# Mutating a minibinder against Campylobacter aspartate carbamoyltransferase

The target was aspartate carbamoyltransferase from Campylobacter: MDILAEVASIINTTESEIYIDTIRATFYKKAITQKTHKKMELLNSIARKYGKKWQKLDKQTAKAVKIERRFEFRDYEIVNIYMLSDLPIFYATLKNAGNEPQKALFEVYGLRQYNKTPPPRELIAELLGVINNVSSLDLCFDKDSPFNLDPFCDEVISFENTKYLKNNDVLSRVYFYDKAKKNNLNLPIYRAEAVVSINPKSKDNPLPLKQRLNLQLPYALDEFKSILDKSTKEQGTSKPYKSKENKRELRA

The starting minibinder was: MEQAARWAEKQMGVDEDRSGDKEAIRRELRRLAQKAHDTGDFSELRAFLKKNGANDELVEVVFLMVRQ

Structure prediction before any mutation:
């Protein structure tokens, strides 16, 4: 399954300029089965196909990445981080908890940037095809002026240069920030982001990944659009930045 | 307290398929958030959030929610 195509298809059912910025997926690295061994061989083969290699980070660099990427797992569970050359793509191996198979976290991030070329779509798609999972997605929307958060009133929590909305039942995190200032860019870019957690396959949720995505993403997208509509309508003079590459193919 | 604990839980990924840890983390977040609210001492809550992967920014957002 082409996970990028599935997600893009769902997002593209709307006229909104919502893009994917980050994809996170857990997977089992040391499972005993031949499937798991073959996954690691395929991840290495894909890397070589694109002239890249997985490089283990030293402890200082790994610590910086953990802080920057706001790892969803407890810090003491992370053993090693492997970066894919100079690309914003990594996996982190996790410490076993008792008899559980060793887990890893895969992440590709920064897909909607203005000062960097994103990785080739085909590379990301091939990696995700081997991982065969999605744990969470970051959706983003950019505009050339600040968001109006007055409609949310006391649901807004400000910390430094970022404004957060309190929880809702659909989105794990919603926040707004001056992206141009955060990334030292020379044009006005204000970003809204929403984190969508994809319910894992379990006894209570037995559906395959494709069906779980089709059940959850439309609701998450509708909720994010509602938030965006409330935060942009009263300004009237702003337009969202457009990049069709991310919406159709996650790339410029 | 419930909102702050729930938000913190979502940021730490406790909704994933680690059901045993998930319940313990959920219970401890609720307890520590209530204790911080009642006593004004956030040190235990900070330590627990950092142990579970929160960076300083997320910790401060949780604290702001608890103080409401």
């Amino acid at each position: 399954m082409d996970i990028l195509a599935e997600v893009a298809s769902i997002i593209n059912t709307t006229e909104s300029e919502i893009y994917i910025d980050t994809i996170r997926a857990t997977f089992y690295k040391k499972a005993i089965t031949q499937k798991t061994h073959k996954k690691m061989e395929l991840l290495n083969s894909i890397a070589r196909k694109y002239g890249k290699k997985w490089q283990k980070l030293d402890k200082q660099t790994a610590k910086a990445v953990k802080i920057e990427r706001r790892f969803e797992f407890r810090d003491y569970e992370i053993v090693n981080i492997y970066m894919l050359s100079d690309l914003p793509i990594f996996y982190a191996t996790l410490k076993n908890a008792g008899n559980e198979p060793q887990k890893a976290l895969f992440e590709v991030y920064g897909l909607r940037q203005y000062n960097k070329t994103p990785p080739p779509r085909e590379l990301i798609a091939e990696l995700l095809g081997v991982i065969n999972n999605v744990s969470s997605l970051d959706l983003c929307f950019d505009k050339d002026s600040p968001f109006n958060l007055d409609p949310f009133c006391d649901e807004v929590i400000s910390f430094e240069n970022t404004k957060y909305l309190k929880n809702n039942d659909v989105l794990s995190r919603v926040y707004f920030y001056d992206k141009a200032k955060k990334n030292n860019l020379n044009l006005p870019i204000y970003r809204a982001e929403a984190v969508v957690s994809i319910n894992p396959k379990s006894k209570d949720n037995p559906l395959p990944l494709k069906q779980r995505l089709n059940l959850q993403l439309p609701y998450a997208l509708d909720e994010f659009k509602s938030i965006l509509d409330k935060s942009t309508k009263e300004q009237g003079t702003s337009k969202p930045y457009k990049s069709k590459e991310n919406k159709r193919e996650l790339r410029a | 307290m419930e909102q702050a604990a729930r938000w913190a839980e979502k940021q730490m990924g406790v909704d994933e398929d680690r059901s045993g840890d998930k319940e313990a983390i959920r219970r401890e977040l609720r307890r520590l958030a209530q204790k911080a609210h009642d006593t004004g001492d956030f040190s235990e809550l900070r330590a627990f959030l950092k142990k579970n992967g929160a960076n300083d920014e997320l910790v401060e957002v949780v604290f702001l929610m608890v103080r409401q």

Every structure and binding outcome here was predicted by computation, and none was measured in an assay.

## The binder's loops and the target's Arg70 region

Round 1 introduced M12S/D17N, which was predicted to weaken binding relative to the starting design. The binder's loop residue Asp17 had formed a salt bridge with target Lys103, while Met12 in helix 1 had only grazed target Glu72. The variant could not be placed reliably on the target, so it was unclear whether losing the charge or the hydrophobic methionine mattered more.

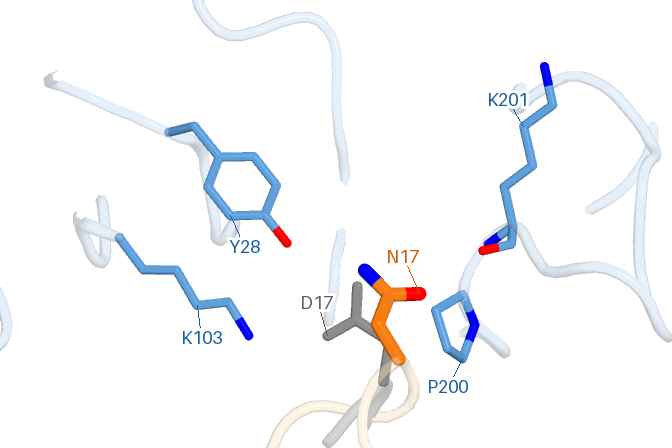
D17N is overlaid on the earlier pose, with the old side chain gray, the new one orange, and target Tyr28, Lys103, Pro200 and Lys201 blue. The close-ups each come from a single predicted structure, whose polar contacts are dashed; the text goes by what most predictions agree on, which may be fewer bonds.

In round 2, E16N/N55D was predicted to strengthen binding and became the best design so far. Binder Asn55 had already rested against target Arg70, and the similarly shaped but negative aspartate added a salt bridge. In another binder loop, position 16 traded faint contacts with target Lys103, Ser135 and Pro200 for one with Arg74. Either mutation could have supplied the gain.

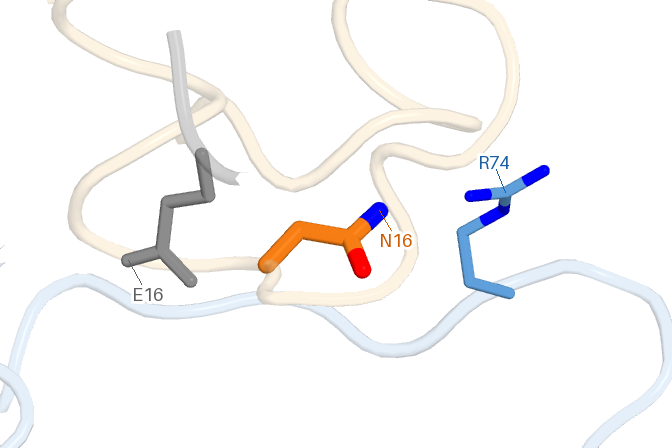
E16N is shown near target Arg74, with the old binder overlaid on the new pose.

Round 3 added A54L alone, which was predicted to strengthen binding and was kept. Both side chains at this loop position only brushed target Glu72, so direct contact did not explain the gain. The binder shifted, bringing its Leu58 against target Tyr164 and breaking the salt bridge from its Asp17 to target Lys103. The larger leucine may have acted indirectly, by changing how the neighboring helix 4 sat.

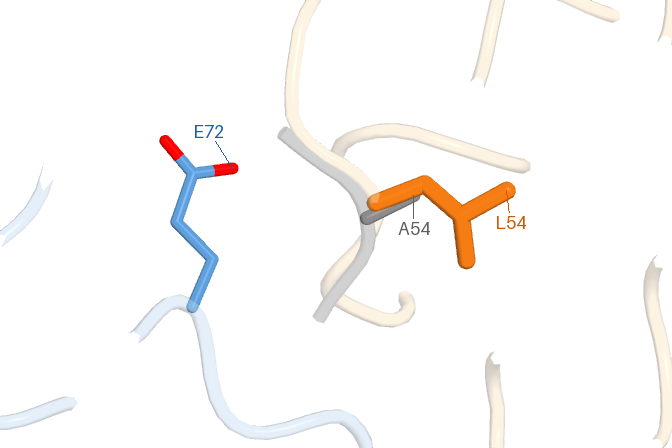
A54L is shown beside target Glu72.

Q3Y/D55Y, in round 4, was predicted to weaken binding greatly. Gln3 in the binder's helix 1 had lain against target Lys166 and Asn167, and binder Asp55 had touched target Glu72 while pairing with Arg70. No dependable binding arrangement emerged for the variant. Bulky rings may have fitted poorly at either site.

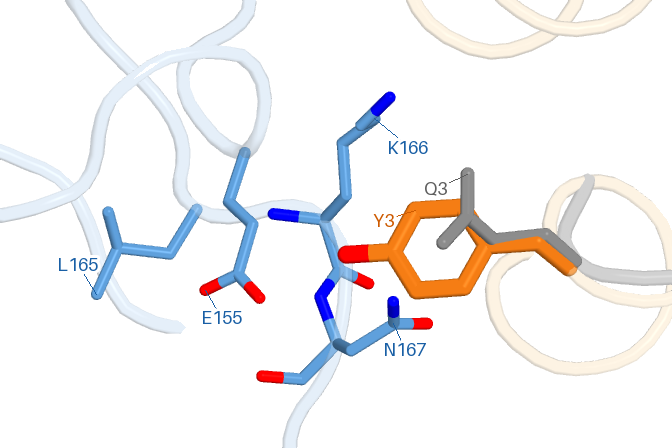
Q3Y is overlaid on the earlier pose near target Glu155, Leu165, Lys166 and Asn167.

## Around the target's Arg70, Tyr164 and Arg173

Round 5 tried R18D/L58K, and predicted binding was much weaker. Binder Arg18, in a loop, had formed a salt bridge with target Asp204, while Leu58 in helix 4 had nestled among target Arg70, Tyr164 and Arg173. The variant's placement was uncertain, but repulsion was plausible at both sites, with an acid facing an aspartate and a lysine facing arginines.

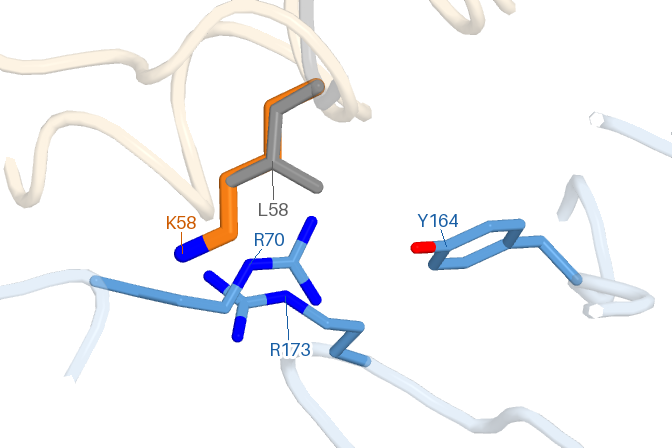
L58K is overlaid on the earlier pose among target Arg70, Tyr164 and Arg173.

In round 6, the helix 1 pair Q11N/M12F was predicted to weaken binding. Like the glutamine before it, binder Asn11 hydrogen-bonded to target Arg173 and the backbone of Ser172. Neither methionine nor phenylalanine at binder position 12 made lasting contact with the target, so the contacts left this loss unexplained.

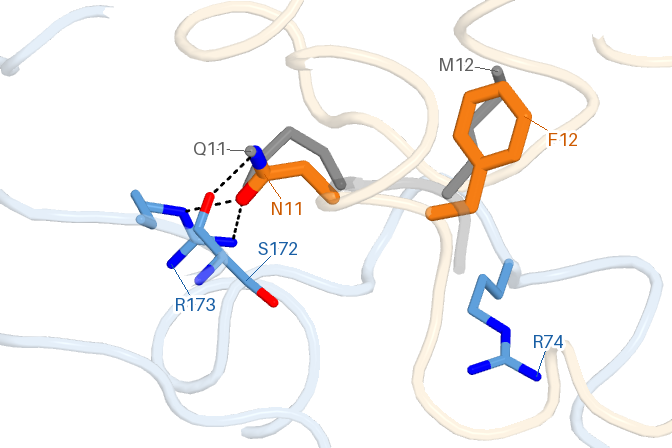
Q11N/M12F is shown with target Arg74, Ser172 and Arg173.

N52Q/D55S left predicted binding about the same in round 7 and was not kept. Binder position 52, in helix 3, stayed at the fringe near target Arg74. Binder Ser55 gave up the salt bridge to target Arg70, while binder Arg6 gained one to target Asp169. The Arg70 bridge therefore seemed dispensable, although the other changes may have offset its loss.

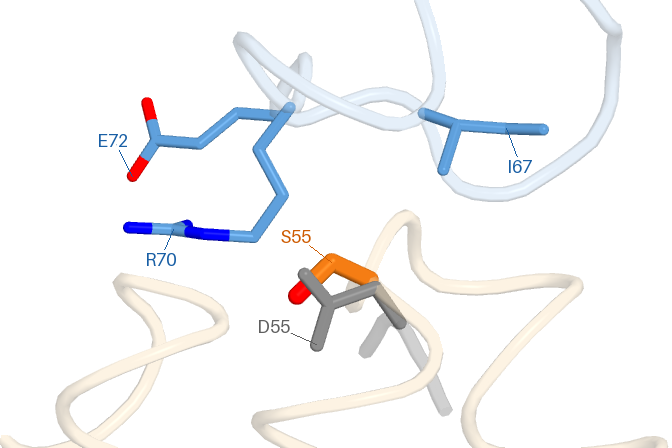
D55S is shown with target Ile67, Arg70 and Glu72.

Round 8 changed helix 4 with E57L/L58E, which was predicted to weaken binding sharply. Binder Glu57 had paired with target Arg70, hydrogen-bonded to Tyr164 and leaned on Phe159. The variant adopted a different pose, with its Leu57 against target Ile157, Tyr164, Lys166 and Arg173, and its Glu58 hardly engaged. Net charge was unchanged, suggesting that the placement of the acid and the hydrophobic side chain mattered.

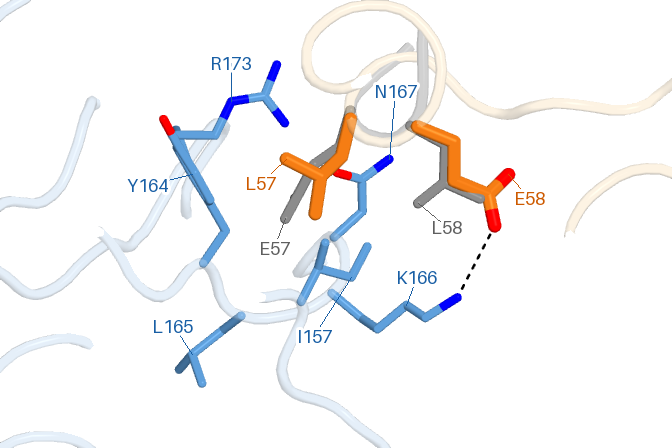
E57L/L58E is shown near target Ile157, Tyr164, Lys166 and Arg173, with the old binder overlaid on the new pose.

## The target loop carrying Phe71 and Phe73

With K51E/G53N in round 9, predicted binding weakened considerably. Lys51 in the binder's helix 3 had made only glancing contact with target Arg74, as had the binder's loop residue Gly53 with target Glu72, Phe73 and Arg74. Those slight contacts offered no clear explanation, and the variant could not be positioned with confidence.

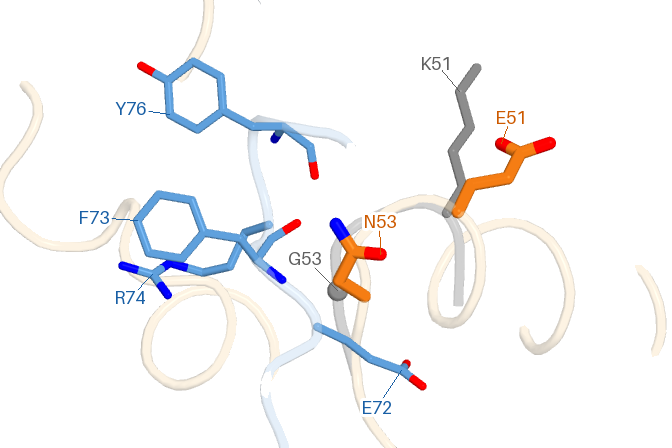
K51E/G53N is overlaid on the earlier pose near target Glu72, Phe73, Arg74 and Tyr76.

With D15Y/G53Q in round 10, predicted binding strengthened, making this the best design so far. The binder's loop residue Asp15 had lacked a stable partner, whereas Tyr15 lay against target Arg24, Phe71 and Phe73. Binder Gln53 also settled against Phe73, which glycine had only skimmed. Aromatic rings suit both phenylalanine and arginine neighbors, so better coverage of this patch probably helped, though the mutations' shares were unresolved. The pose shifted too. Binder Val14 gained contact with target Val195 and a backbone hydrogen bond to Ser136, and binder Asp17 hydrogen-bonded to target Asn133, while binder Leu58 left target Arg70 and Tyr164.

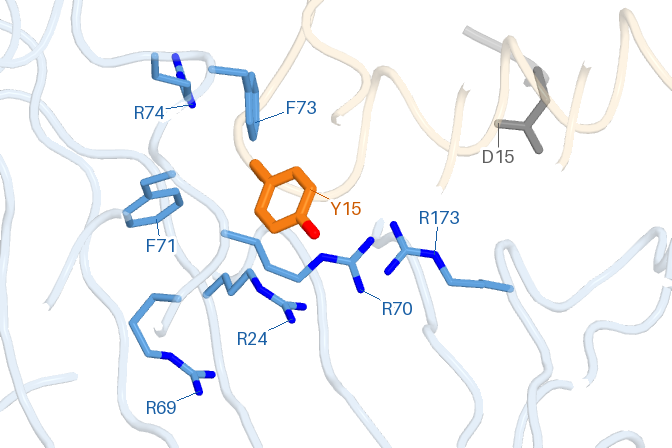
D15Y is shown near target Arg24, Phe71 and Phe73, with the old binder overlaid on the new pose.

## Helices 1 and 4 along the target's Ile157 to Arg173

Round 11 brought in R6K/L58F, which was predicted to weaken binding greatly. Binder Arg6 had rested on target Asn167 and binder Leu58 on target Arg173, but neither replacement held a lasting contact. The binder moved, and its Val14 lost target Ser136 and Val195. Preserving charge and hydrophobicity was apparently not enough when the side chains changed shape.

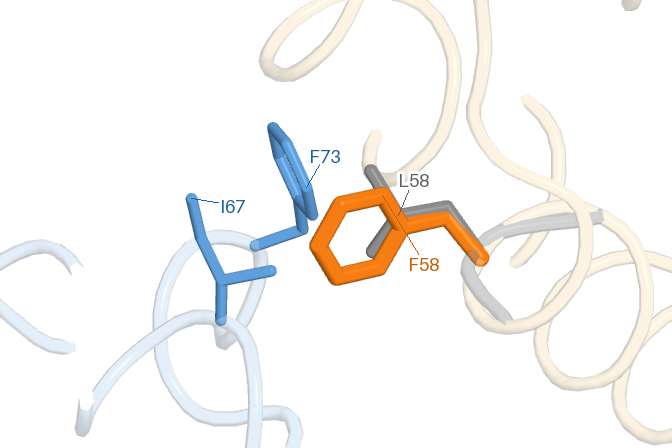
L58F is shown with target Ile67 and Phe73, with the old binder overlaid on the new pose.

Much weaker binding was predicted for K10Y/F63K in round 12. In helix 1, binder Lys10 had hydrogen-bonded to the backbone of target Asn168 and Asp169. Tyrosine lost the Asn168 bond, perhaps because a hydroxyl donates fewer hydrogen bonds than an ammonium group. Binder position 63, in helix 4, stayed clear of the target, though a charge there might have disturbed the binder's own fold. As the pose shifted, binder Val14 lost target Ser136 and Val195, and binder Tyr15 lost target Arg24.

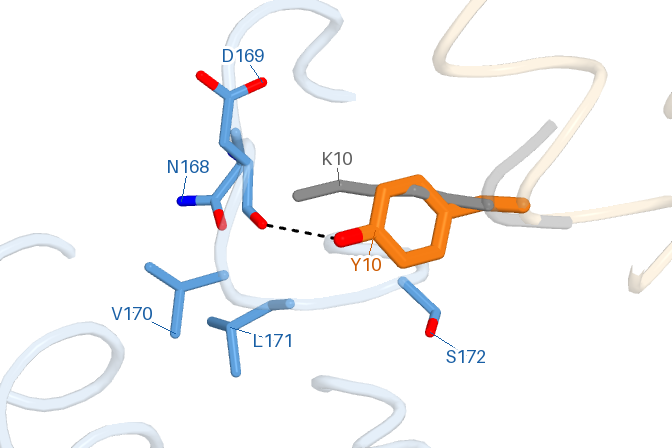
K10Y is shown beside target Asn168, Asp169, Val170, Leu171 and Ser172.

In round 13, Q11N/L64K was predicted to weaken binding substantially. Binder Asn11 again preserved glutamine's contacts. Leu64 in the binder's helix 4 had covered target Ile157 and Phe159, whereas lysine touched Ile157 and Ser158, and its charge probably suited this greasy surface less well. Binder Tyr15 also exchanged target Phe73 for Ala25 and Leu105, and binder Val14 left target Val195. Either mutation could have contributed.

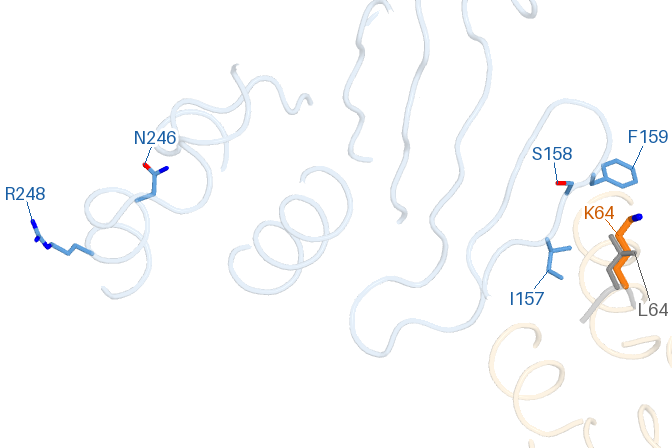
L64K is shown with target Ile157, Ser158, Phe159, Asn246 and Arg248.

Round 14 placed F63Y/M65Y in helix 4, and predicted binding weakened steeply. Binder Tyr65 kept methionine's contacts with target Ile157 and Lys166 and added a hydrogen bond to Asn167, while binder position 63 remained unengaged. However, the binder shifted, separating its Val14 from target Ser136 and Val195 and its Tyr15 from target Arg24. These losses may have outweighed the new bond.

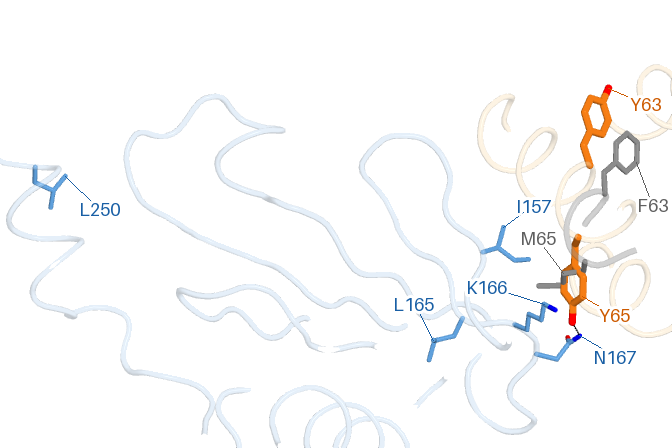
F63Y/M65Y is shown with target Ile157, Leu165, Lys166, Asn167 and Leu250.

Q11N/Q53G, in round 15, was predicted to weaken binding. Binder Asn11 retained its hydrogen bonds, but the restored Gly53 scarcely reached target Phe73. Binder Tyr15 lost Phe73 as well, and binder Val14 and Asp17 lost target Val195 and Asn133, respectively. Gln53 may have supported this arrangement, but Q11N had accompanied predicted losses before and could also have been responsible.

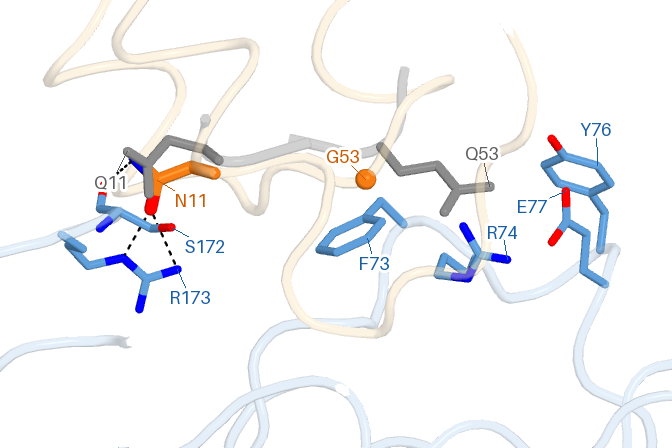
Q11N/Q53G is shown with target Phe73, Arg74, Ser172 and Arg173.

## The interface as a whole

The best design overall came from round 10, carried D15Y/E16N/G53Q/A54L/N55D, and was predicted to bind far more strongly than the start, through a confidently modelled interface.

Its sequence was: MEQAARWAEKQMGVYNDRSGDKEAIRRELRRLAQKAHDTGDFSELRAFLKKNQLDDELVEVVFLMVRQ

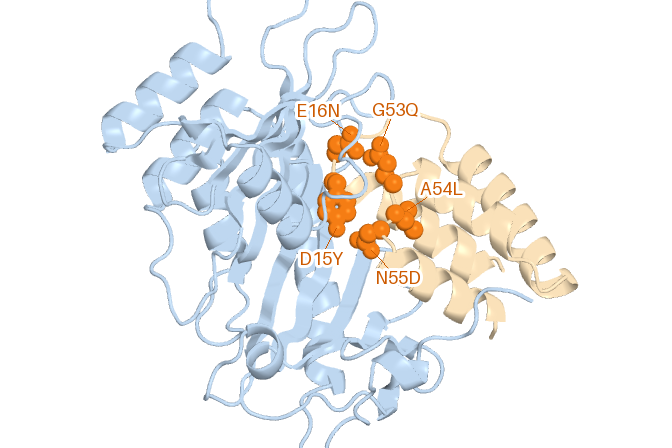
The final complex is shown with the target pale blue, the binder pale orange and the side chains that differ from the start as orange spheres.

The predictions favored an aromatic ring at binder position 15 against target Arg24, Phe71 and Phe73, together with glutamine at binder position 53. Leucine at binder position 54 was the only mutation shown to help on its own, apparently indirectly. A small hydrophobic side chain at binder position 14 also seemed valuable, since every variant after round 10 lost its contact with target Val195. Nearby, binder Asp17 supplied hydrogen bonds to target Thr26, Asn133 and Ser135.

Along helix 1, the favored design kept long hydrogen-bonding side chains, Lys10 and Gln11, facing the target's Asn168 to Arg173 stretch. Along helix 4, it kept hydrophobic Val61, Leu64 and Met65 over target Ile157, Phe159 and Tyr164, with binder Glu57 bonded to that tyrosine and binder Leu58 against target Arg173. An acid at binder position 55 complemented target Arg70, although serine was tolerated alongside N52Q.

The predictions disfavored variants with a charge or ring at binder position 58, lysine at 64, tyrosine at 3, 10, 55 or 65, asparagine at 11, or a replacement for Phe63. Each of these came with a second mutation, so the individual warnings remained tentative. Overall, the predictions favored covering the target's aromatic loop while keeping helices 1 and 4 seated.